# A helical minibinder against the RuvB helicase

Target, the Holliday junction ATP-dependent DNA helicase RuvB from Actinomycetes (possibly a single domain of it): MLLKLELYSPDELARIVRRSSGLLGVPCDDGGAAELAKCSRGTPRVANRLLKRVRDFAEVMGDGTVTEQTAKLALQRMDIDALGLDELDRSLLRAIIELYSGGPVGLETLAAALGEESVTLEDVCEPYLMQMGFLARTPRGRVVTDAAYRHLGLKPPARAAQTDAVQQQLADILPED

Starting binder, 63 residues: QSLMDFLDEEMLEEFQAEYEAFRRARARRGSSSREEDDEFIDKINDLQDALEREYERRQRAAQ

Folding the sequences together gives this model.
Amino acid sequence: MLLKLELYSPDELARIVRRSSGLLGVPCDDGGAAELAKCSRGTPRVANRLLKRVRDFAEVMGDGTVTEQTAKLALQRMDIDALGLDELDRSLLRAIIELYSGGPVGLETLAAALGEESVTLEDVCEPYLMQMGFLARTPRGRVVTDAAYRHLGLKPPARAAQTDAVQQQLADILPED
Amino acid sequence: QSLMDFLDEEMLEEFQAEYEAFRRARARRGSSSREEDDEFIDKINDLQDALEREYERRQRAAQ
């Protein structure tokens, strides 16, 4: 039985960022910690990596304090969006949308299309994308949601453009009442 | 005891001597080097991963 690992909450990650910033002697206010936490993909290693990089940015481009605004500017420069998606995350969603009409599509097929290892997609990208409601695993493969289209600035397909299988799978996930 | 409380307590205990050495080196220089910070962050990450596994092991053994 696989160990069920849960992603860290934003509050837990903010606590982790504050601990790490204290250890490093990096000035980081509550807004900075919260912003890094939101972009850390539920993952302490990502949070600490972002802290290092945002500290470097704050020292060069500001007064050395990691604030909400300094963190936002640094993350934007690193091509990390407001929800913590990086270029690989967005490329995964785009591949499903552009090559496979929003899904369903199998993991091995996506890995080949992206030139990535299946384990990287399955273990690094997909858990966060599913938690955010951008991706779903169905019996026939991975599908993206309308929220994923909107996050990427794309128009979700009209209902007539989706397959019956995709519509049925999304309906099965949603609660009835 | 929550996972976060466990991590905070064990991280401080495990890093106490390294904290003092790191802080003394920074005080001498006036700042830390990026290479030393990177190594220290890597140790933080590795210890946190190990403590997460230890916490889950203890939780299972207590069940």
């Amino acid at each position: 039985m696989l160990l069920k690992l849960e992603l860290y909450s934003p509050d837990e990650l903010a606590r982790i960022v504050r601990r790490s910033s204290g250890l490093l002697g990096v000035p980081c206010d509550d807004g900075g910690a919260a912003e890094l936490a939101k972009c850390s993909r539920g993952t302490p290693r990502v949070a600490n990596r972002l802290l290092k990089r945002v500290r470097d940015f704050a020292e060069v481009m500001g007064d050395g304090t990691v604030t909400e605004q300094t963190a936002k500017l640094a993350l934007q420069r690193m091509d990390i969006d407001a929800l913590g998606l990086d270029e690989l995350d967005r490329s995964l969603l785009r591949a499903i949308i552009e090559l496979y009409s929003g899904g369903p599509v199998g993991l091995e097929t996506l890995a080949a299309a992206l030139g990535e290892e299946s384990v990287t997609l399955e273990d690094v990208c997909e858990p966060y994308l599913m938690q955010m409601g951008f991706l779903a695993r169905t019996p026939r493969g991975r599908v993206v949601t309308d929220a994923a289209y909107r996050h990427l600035g794309l128009k979700p397909p009209a209902r007539a453009a989706q397959t019956d299988a995709v519509q049925q799978q999304l309906a099965d996930i949603l609660p009835e009442d | 005891q929550s996972l976060m409380d466990f991590l905070d307590e064990e991280m401080l205990e495990e890093f106490q001597a390294e904290y003092e050495a790191f802080r003394r080196a920074r005080a001498r220089r006036g700042s830390s080097s990026r290479e030393e910070d990177d190594e220290f962050i890597d140790k933080i990450n590795d210890l946190q991963d190990a403590l997460e596994r230890e916490y889950e092991r203890r939780q299972r053994a207590a069940q």

The site on the target is mostly helical and rich in basic side chains. One stretch presents R15 and R19 along with the hydrophobic I16, L23 and L24, with Y8 in a loop beside it. Another presents P44, R45, N48, R49, K52, R55 and D56. The binder lays two helices across this surface.

All structures here are computed, and every effect on binding comes from a calculation, with no experiment behind it. Each mutant is made from and compared with the baseline, the best design up to that point.

## The charged contacts and the leucine patch

Following D5W, D37Y and E56L, the target is predicted to be bound far worse than by the baseline. Binder D5, on helix 1, forms a salt bridge with target R15. Binder D37, on helix 2, pairs with target R55 and rests against L24, while binder E56 only grazes target K4 and L5. The mutant cannot be placed reliably on the target. Trading two paired carboxylates for bulky aromatic rings is a plausible cause, though no single mutation can be blamed. The starting design remains the baseline.

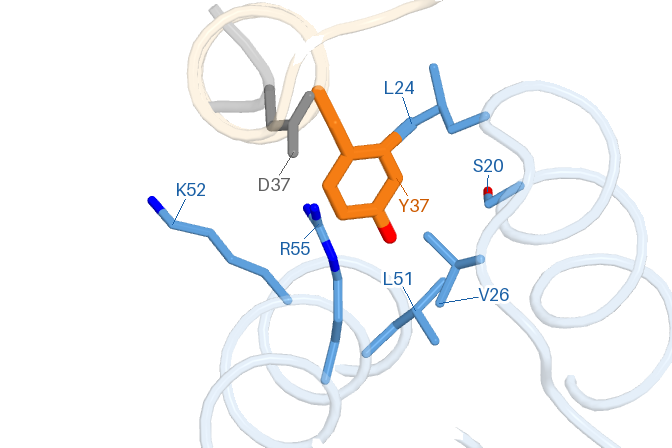
D37Y near target L24, K52 and R55, with the old side chain in gray, the new one in orange and target residues in blue. These views use one predicted model apiece and draw its polar contacts as dashes; some don't hold up in repeat predictions, and the text doesn't count them.

Against the target, the M11E mutant is computed to perform far worse than the baseline, and it is dropped. Binder M11, on helix 1, lies against target R19. A glutamate might seem a natural partner for that arginine, but the mutant has no dependable docked structure. Target R19 already pairs with binder D8, so position 11 probably serves as nonpolar cover, where a second acid would be costly to shield from water.

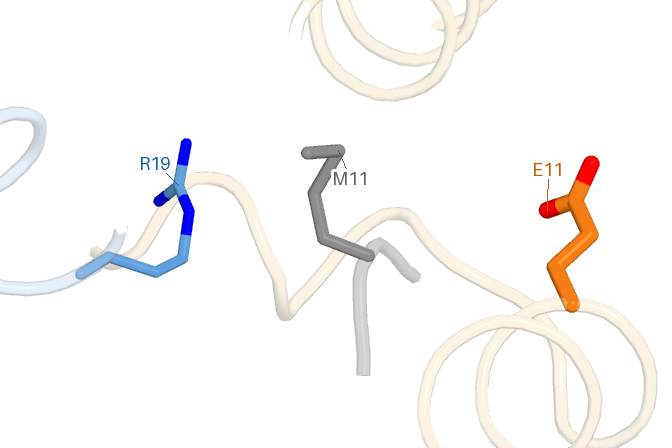
M11E beside target R19, with the mutant laid onto the baseline's pose.

The thing to know about Y19F, F22Y and I44V is that together they leave the predicted interaction about where it was. On binder helix 1, F19 contacts target L23 as the tyrosine does, while Y22 only brushes target L24, against which the phenylalanine packs. On helix 2, shortening I44 to valine turns its packing against target L23 into glancing contact with S20, L23 and N48. This leucine patch seems to tolerate modest changes in the shape of its partners. The baseline is unchanged.

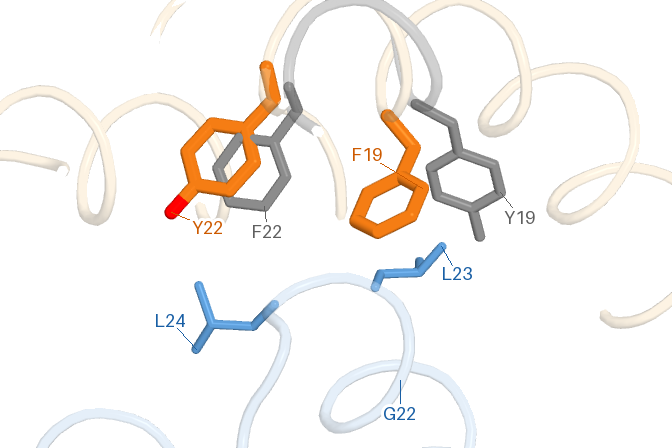
Y19F and F22Y alongside target G22, L23 and L24.

With R34D, the binder is predicted to hold the target more firmly, and this mutant becomes the baseline. The original arginine on helix 2 lies against target D56 and forms a salt bridge with it. The aspartate pairs with target K52 instead, despite sitting near the like charge of D56. Farther along the helix, binder I41 gains packing against target R49, and binder D42 gains a salt bridge to the same arginine. An acid probably suits this largely basic face better, and the neighboring contacts may contribute.

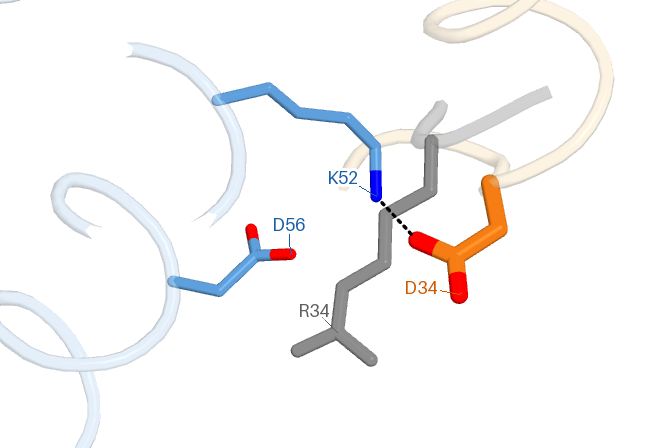
R34D with target K52 and D56.

Following I44M, the target is expected to be bound about as well as by the baseline. In the current model, binder I44 contacts target L23 and L24, whereas methionine contacts S20 and L23. Binder I41 also loses its packing against target R49. One nonpolar side chain appears to stand in for another with no net benefit, so isoleucine stays.

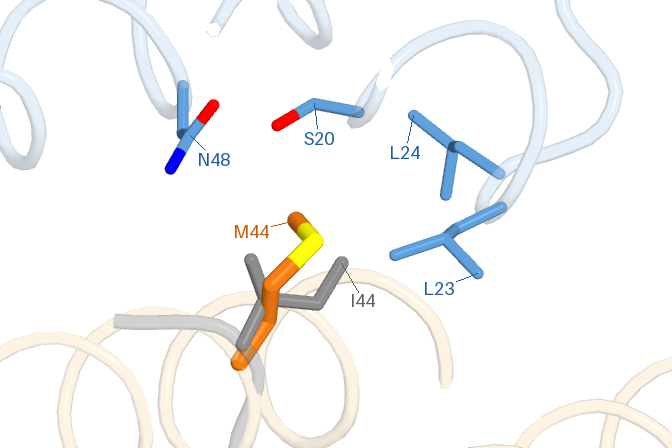
I44M among target S20, L23, L24 and N48.

The mutant combining R26G, D37E and D49G performs far worse against the target in the prediction. In the baseline, binder R26 on helix 1 pairs with target E59 while lying near the like charge of R55. On helix 2, binder D37 leans on target K52 and pairs with R55, and binder D49 pairs with target R45. No trustworthy pose emerges for the mutant. The glycines remove charged side chains and may loosen both helices, and the longer acid may fit less well, but these effects cannot be separated. None of the mutations is kept.

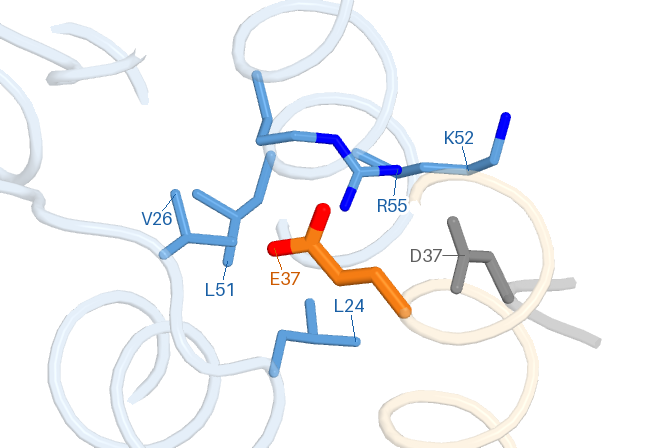
D37E near target L24, K52 and R55, with the mutant superimposed on the baseline's pose.

## The surface around target Y8 and I16

The point about Q48H is that it strengthens the modelled interaction with the target. Binder Q48, on helix 2, hydrogen bonds to target R19 and touches P44. Histidine gives up the R19 bond, keeps P44, packs against target Y8 and I16, and hydrogen bonds to Y8. Elsewhere, binder F22 loses its contact with target L24. A likely reason for the gain is that a flat ring reaches the nonpolar surface at I16 better than a flexible amide does. Q48H joins R34D in the baseline.

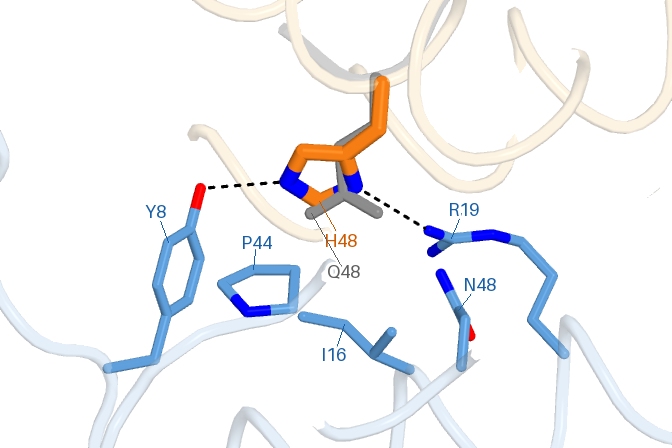
Q48H surrounded by target Y8, I16, R19, P44 and N48.

With E52G, the binder is expected to hold the target less firmly. Binder E52, a helical turn beyond H48, both lies against target Y8 and hydrogen bonds to it. Glycine makes no lasting contact. Binder Y19 picks up a hydrogen bond to the backbone of target G22, and binder D37 is no longer close to the like charge of target D56, but these changes do not make up the difference. The lost Y8 contact probably explains the decline, perhaps along with glycine's low helix propensity. E52 is retained.

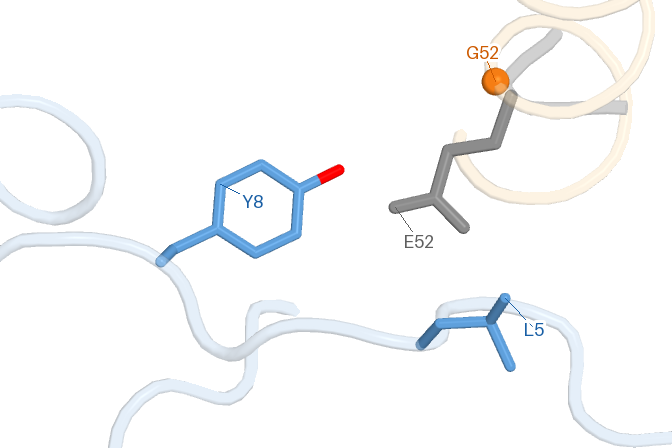
E52G next to target L5 and Y8.

Following M4N, predicted binding is far worse than the baseline's. Binder M4, near the start of helix 1, nestles among target Y8, E12, R15 and I16. Asparagine still touches R15 and makes hydrogen bonds to target R19 and the backbone of E12, but it no longer packs against Y8 or I16. This spot appears to need a long nonpolar side chain, for which added hydrogen bonds are a poor substitute. Methionine stays.

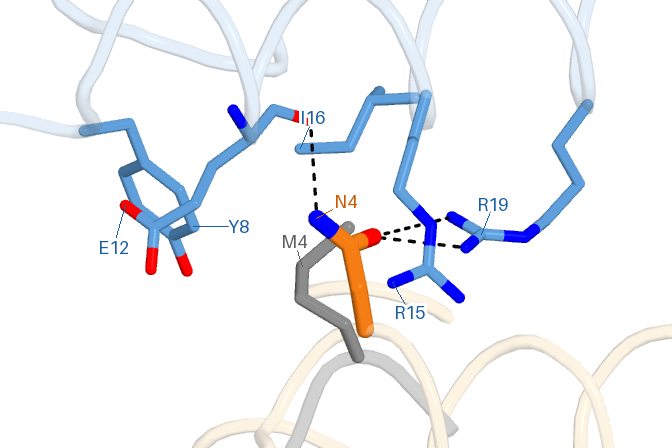
M4N among target Y8, E12, R15, I16 and R19.

## Helix 1 and the middle of helix 2

Against the target, R26P is modelled as performing far worse than the baseline, and it is set aside. At this stage the only notable feature of binder R26 at the interface is its closeness to the like charge of target R55, and proline makes no steady contact. The contacts therefore do not explain the result. The likelier cause is the backbone: proline lacks the amide hydrogen that a helix uses for bonding, and it may distort this part of helix 1.

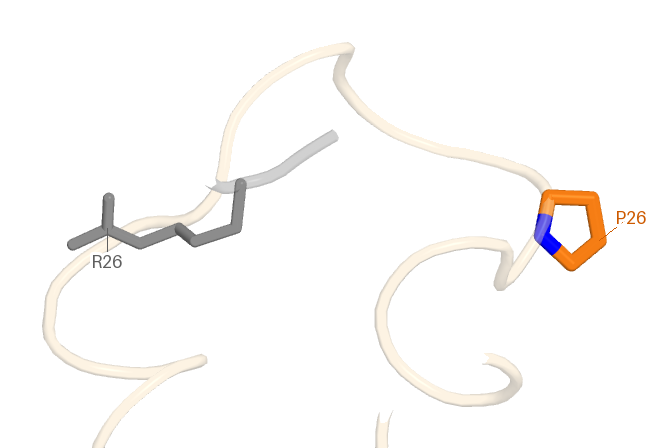
R26P with the baseline binder laid onto the mutant's pose, and no target residue near enough to be drawn.

The thing to know about N45E is that it greatly weakens the predicted interaction. Binder N45, on helix 2, rests against target R45 and hydrogen bonds to target N48. Glutamate keeps the packing and forms salt bridges with target R45 and R49, but loses the bond to N48. Binder D37 also moves clear of target D56. On paper this looks a good trade, so the contacts alone are a poor guide. The neutral amide's fit with N48 may matter more than another acid beside arginines that already have acidic neighbors. The baseline keeps N45.

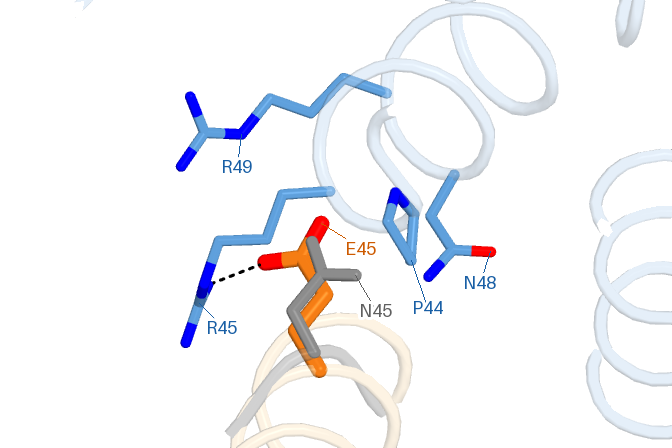
N45E facing target P44, R45, N48 and R49.

With E14R, F15M and Y19T, the binder is computed to grip the target more firmly, and all three mutations enter the baseline. All lie on helix 1. Position 14 has no steady target contact as either glutamate or arginine. Binder M15 packs against target L23 as F15 does, and T19 just reaches L23, where Y19 in the preceding baseline has no stable contact. Binder F22 also regains its contact with target L24. Less bulky side chains may let the helix settle better over the leucines, but the credit cannot be assigned to any one mutation.

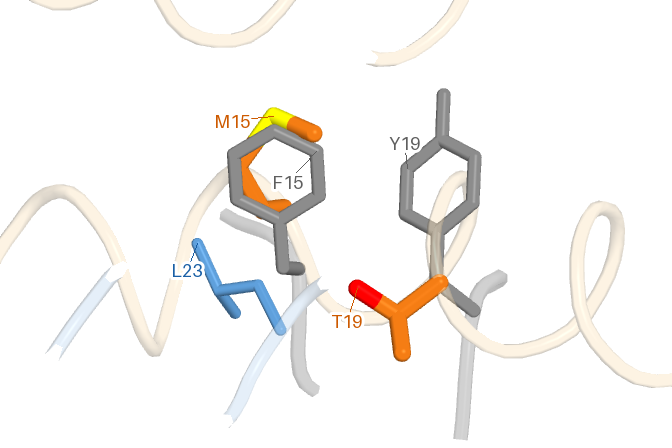
Y19T and F15M beside target L23.

Following D8P, the target is expected to be bound far more weakly than by the baseline. Binder D8 forms salt bridges with both R15 and R19 of the target, and the proline mutant yields no reliable complex. The mutation removes an acid shared between the arginines and puts a helix-disrupting residue into helix 1. Either could account for the loss, and D8 stays.

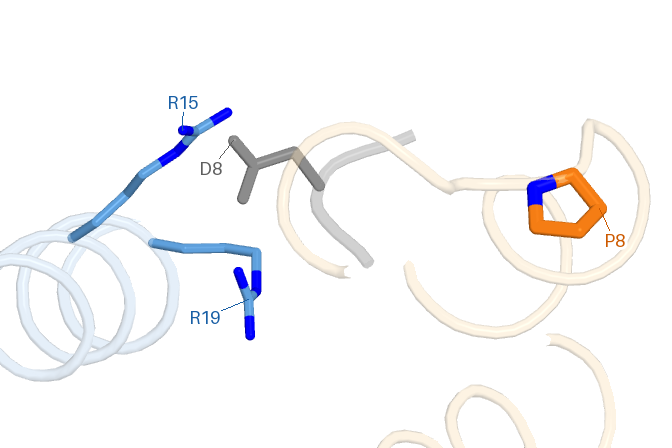
D8P near target R15 and R19, with the mutant overlaid on the baseline's pose.

## The packing face of helix 2

Against the target, the I41L mutant is predicted to perform on par with the baseline. Isoleucine and leucine at this binder position both pack against target L24, N48 and K52. Binder D37 is no longer close to target D56, with no evident benefit. The branching of the side chain seems to matter little here, and the mutation is not carried forward.

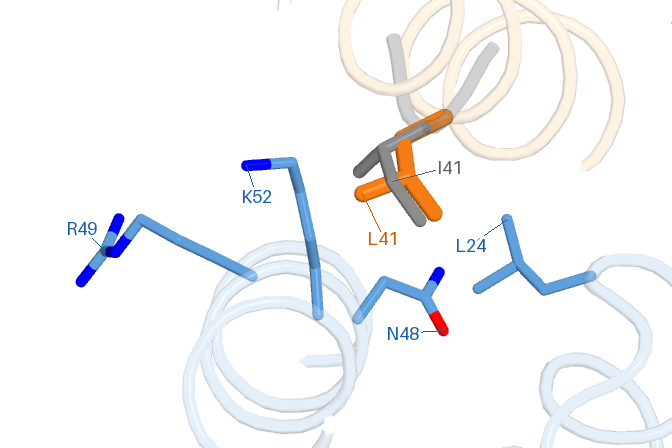
I41L with target L24, N48, R49 and K52.

The point about I41V is that it leaves the computed interaction essentially alone. The shorter valine keeps target N48 and K52, loses L24 and picks up R49, while binder M15 loses its packing against target L23. Taken with the leucine mutant, this suggests that position 41 accepts aliphatic side chains of somewhat different sizes and shapes. The baseline keeps isoleucine.

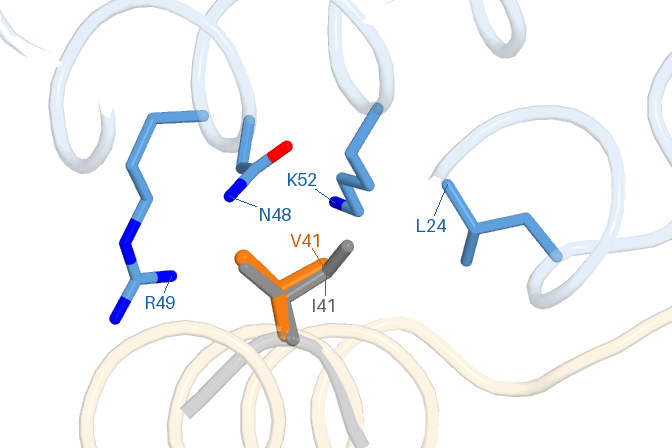
I41V with target L24, N48, R49 and K52.

With M4E, D37W and N45W, the binder is predicted to hold the target far less firmly. In the baseline, binder M4 sits among target Y8, E12, R15 and I16. Binder D37 rests on target K52 and pairs with R55, close to D56, and binder N45 contacts target R45 and N48. The mutant has no convincing placement. It puts a charge in a nonpolar spot on helix 1 and large rings in place of small polar groups on helix 2. Any of these could be damaging, as the single mutants at positions 4 and 45 suggest for those sites. None is adopted.

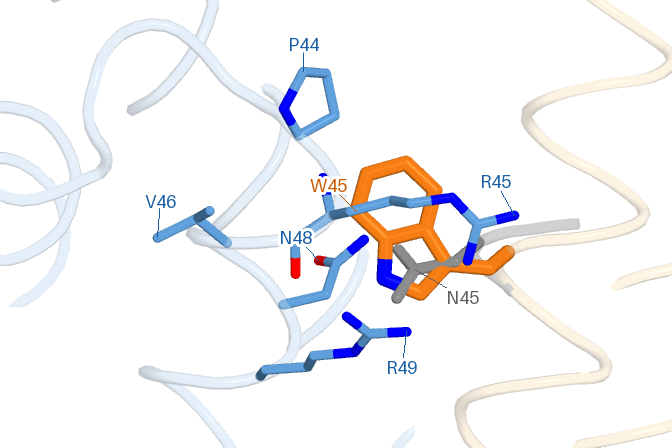
N45W near target P44, R45, N48 and R49, with the mutant laid onto the baseline's pose.

Following H48Y, the target is expected to be bound about as well as by the baseline. Tyrosine keeps the histidine's packing against target I16 but loses its contacts with Y8 and P44, including the hydrogen bond. Binder L12 gains a contact with target R19, which may partly compensate. Both rings reach I16 and the original glutamine does not, which supports ring packing as the useful feature at this position. Histidine is kept.

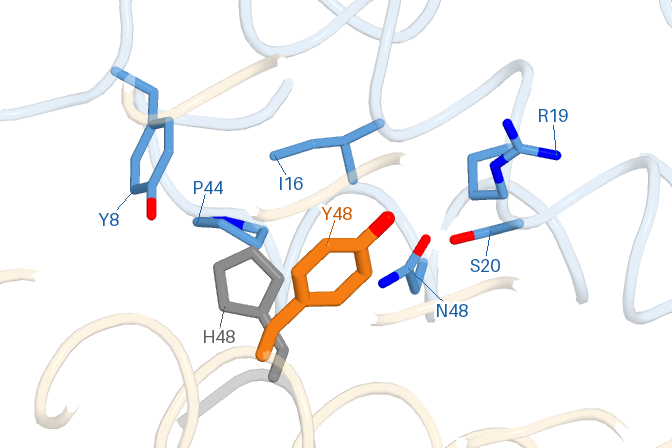
H48Y among target Y8, I16, R19, S20, P44 and N48.

## The whole interface

The best design carries E14R, F15M, Y19T, R34D and Q48H. It is predicted to bind far better than the starting design, and its interface is modelled with confidence.

Final binder: QSLMDFLDEEMLERMQAETEAFRRARARRGSSSDEEDDEFIDKINDLHDALEREYERRQRAAQ

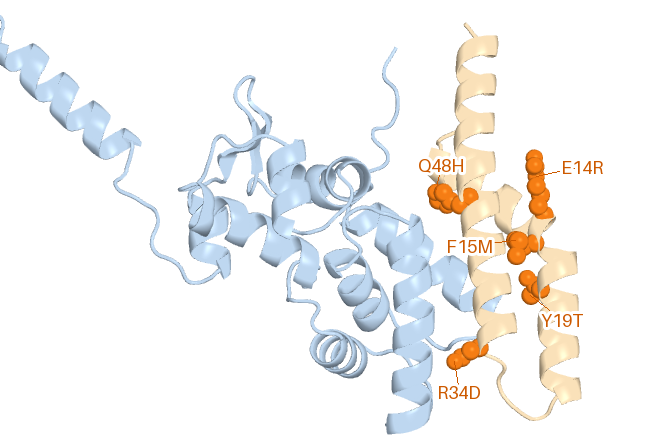
The whole final complex, with the target in pale blue, the binder in pale orange and the side chains that differ from the start as orange spheres.

The predictions favor a binder that meets this basic site with well-placed acids. On helix 1, D5 pairs with target R15, and D8 with R15 and R19. On helix 2, D34 and D38 pair with target K52, D37 with target R55, D42 with target R49, and D46 and D49 with target R45. The clearest evidence is at position 34, where aspartate is preferred to arginine. Most of the other acids are supported by their modelled contacts, without being tested alone.

Around target Y8 and I16, the predictions favor a long nonpolar side chain at binder position 4, a ring such as histidine or tyrosine at 48, and a glutamate at 52 that reaches Y8. They also favor methionine at 11 against target R19, and a neutral amide at 45 for target N48. Target L23 and L24 are covered by hydrophobic binder residues at 15, 22, 40, 41 and 44, with room for conservative swaps at 41 and 44.

The changes to avoid, on these predictions, are proline or glycine within the helices, polar or acidic replacements for binder M4 and M11, and an acid at position 45, even though it forms new salt bridges. Large aromatics at binder positions 5, 37 and 45 are also suspect, although they appear only in combination with other mutations.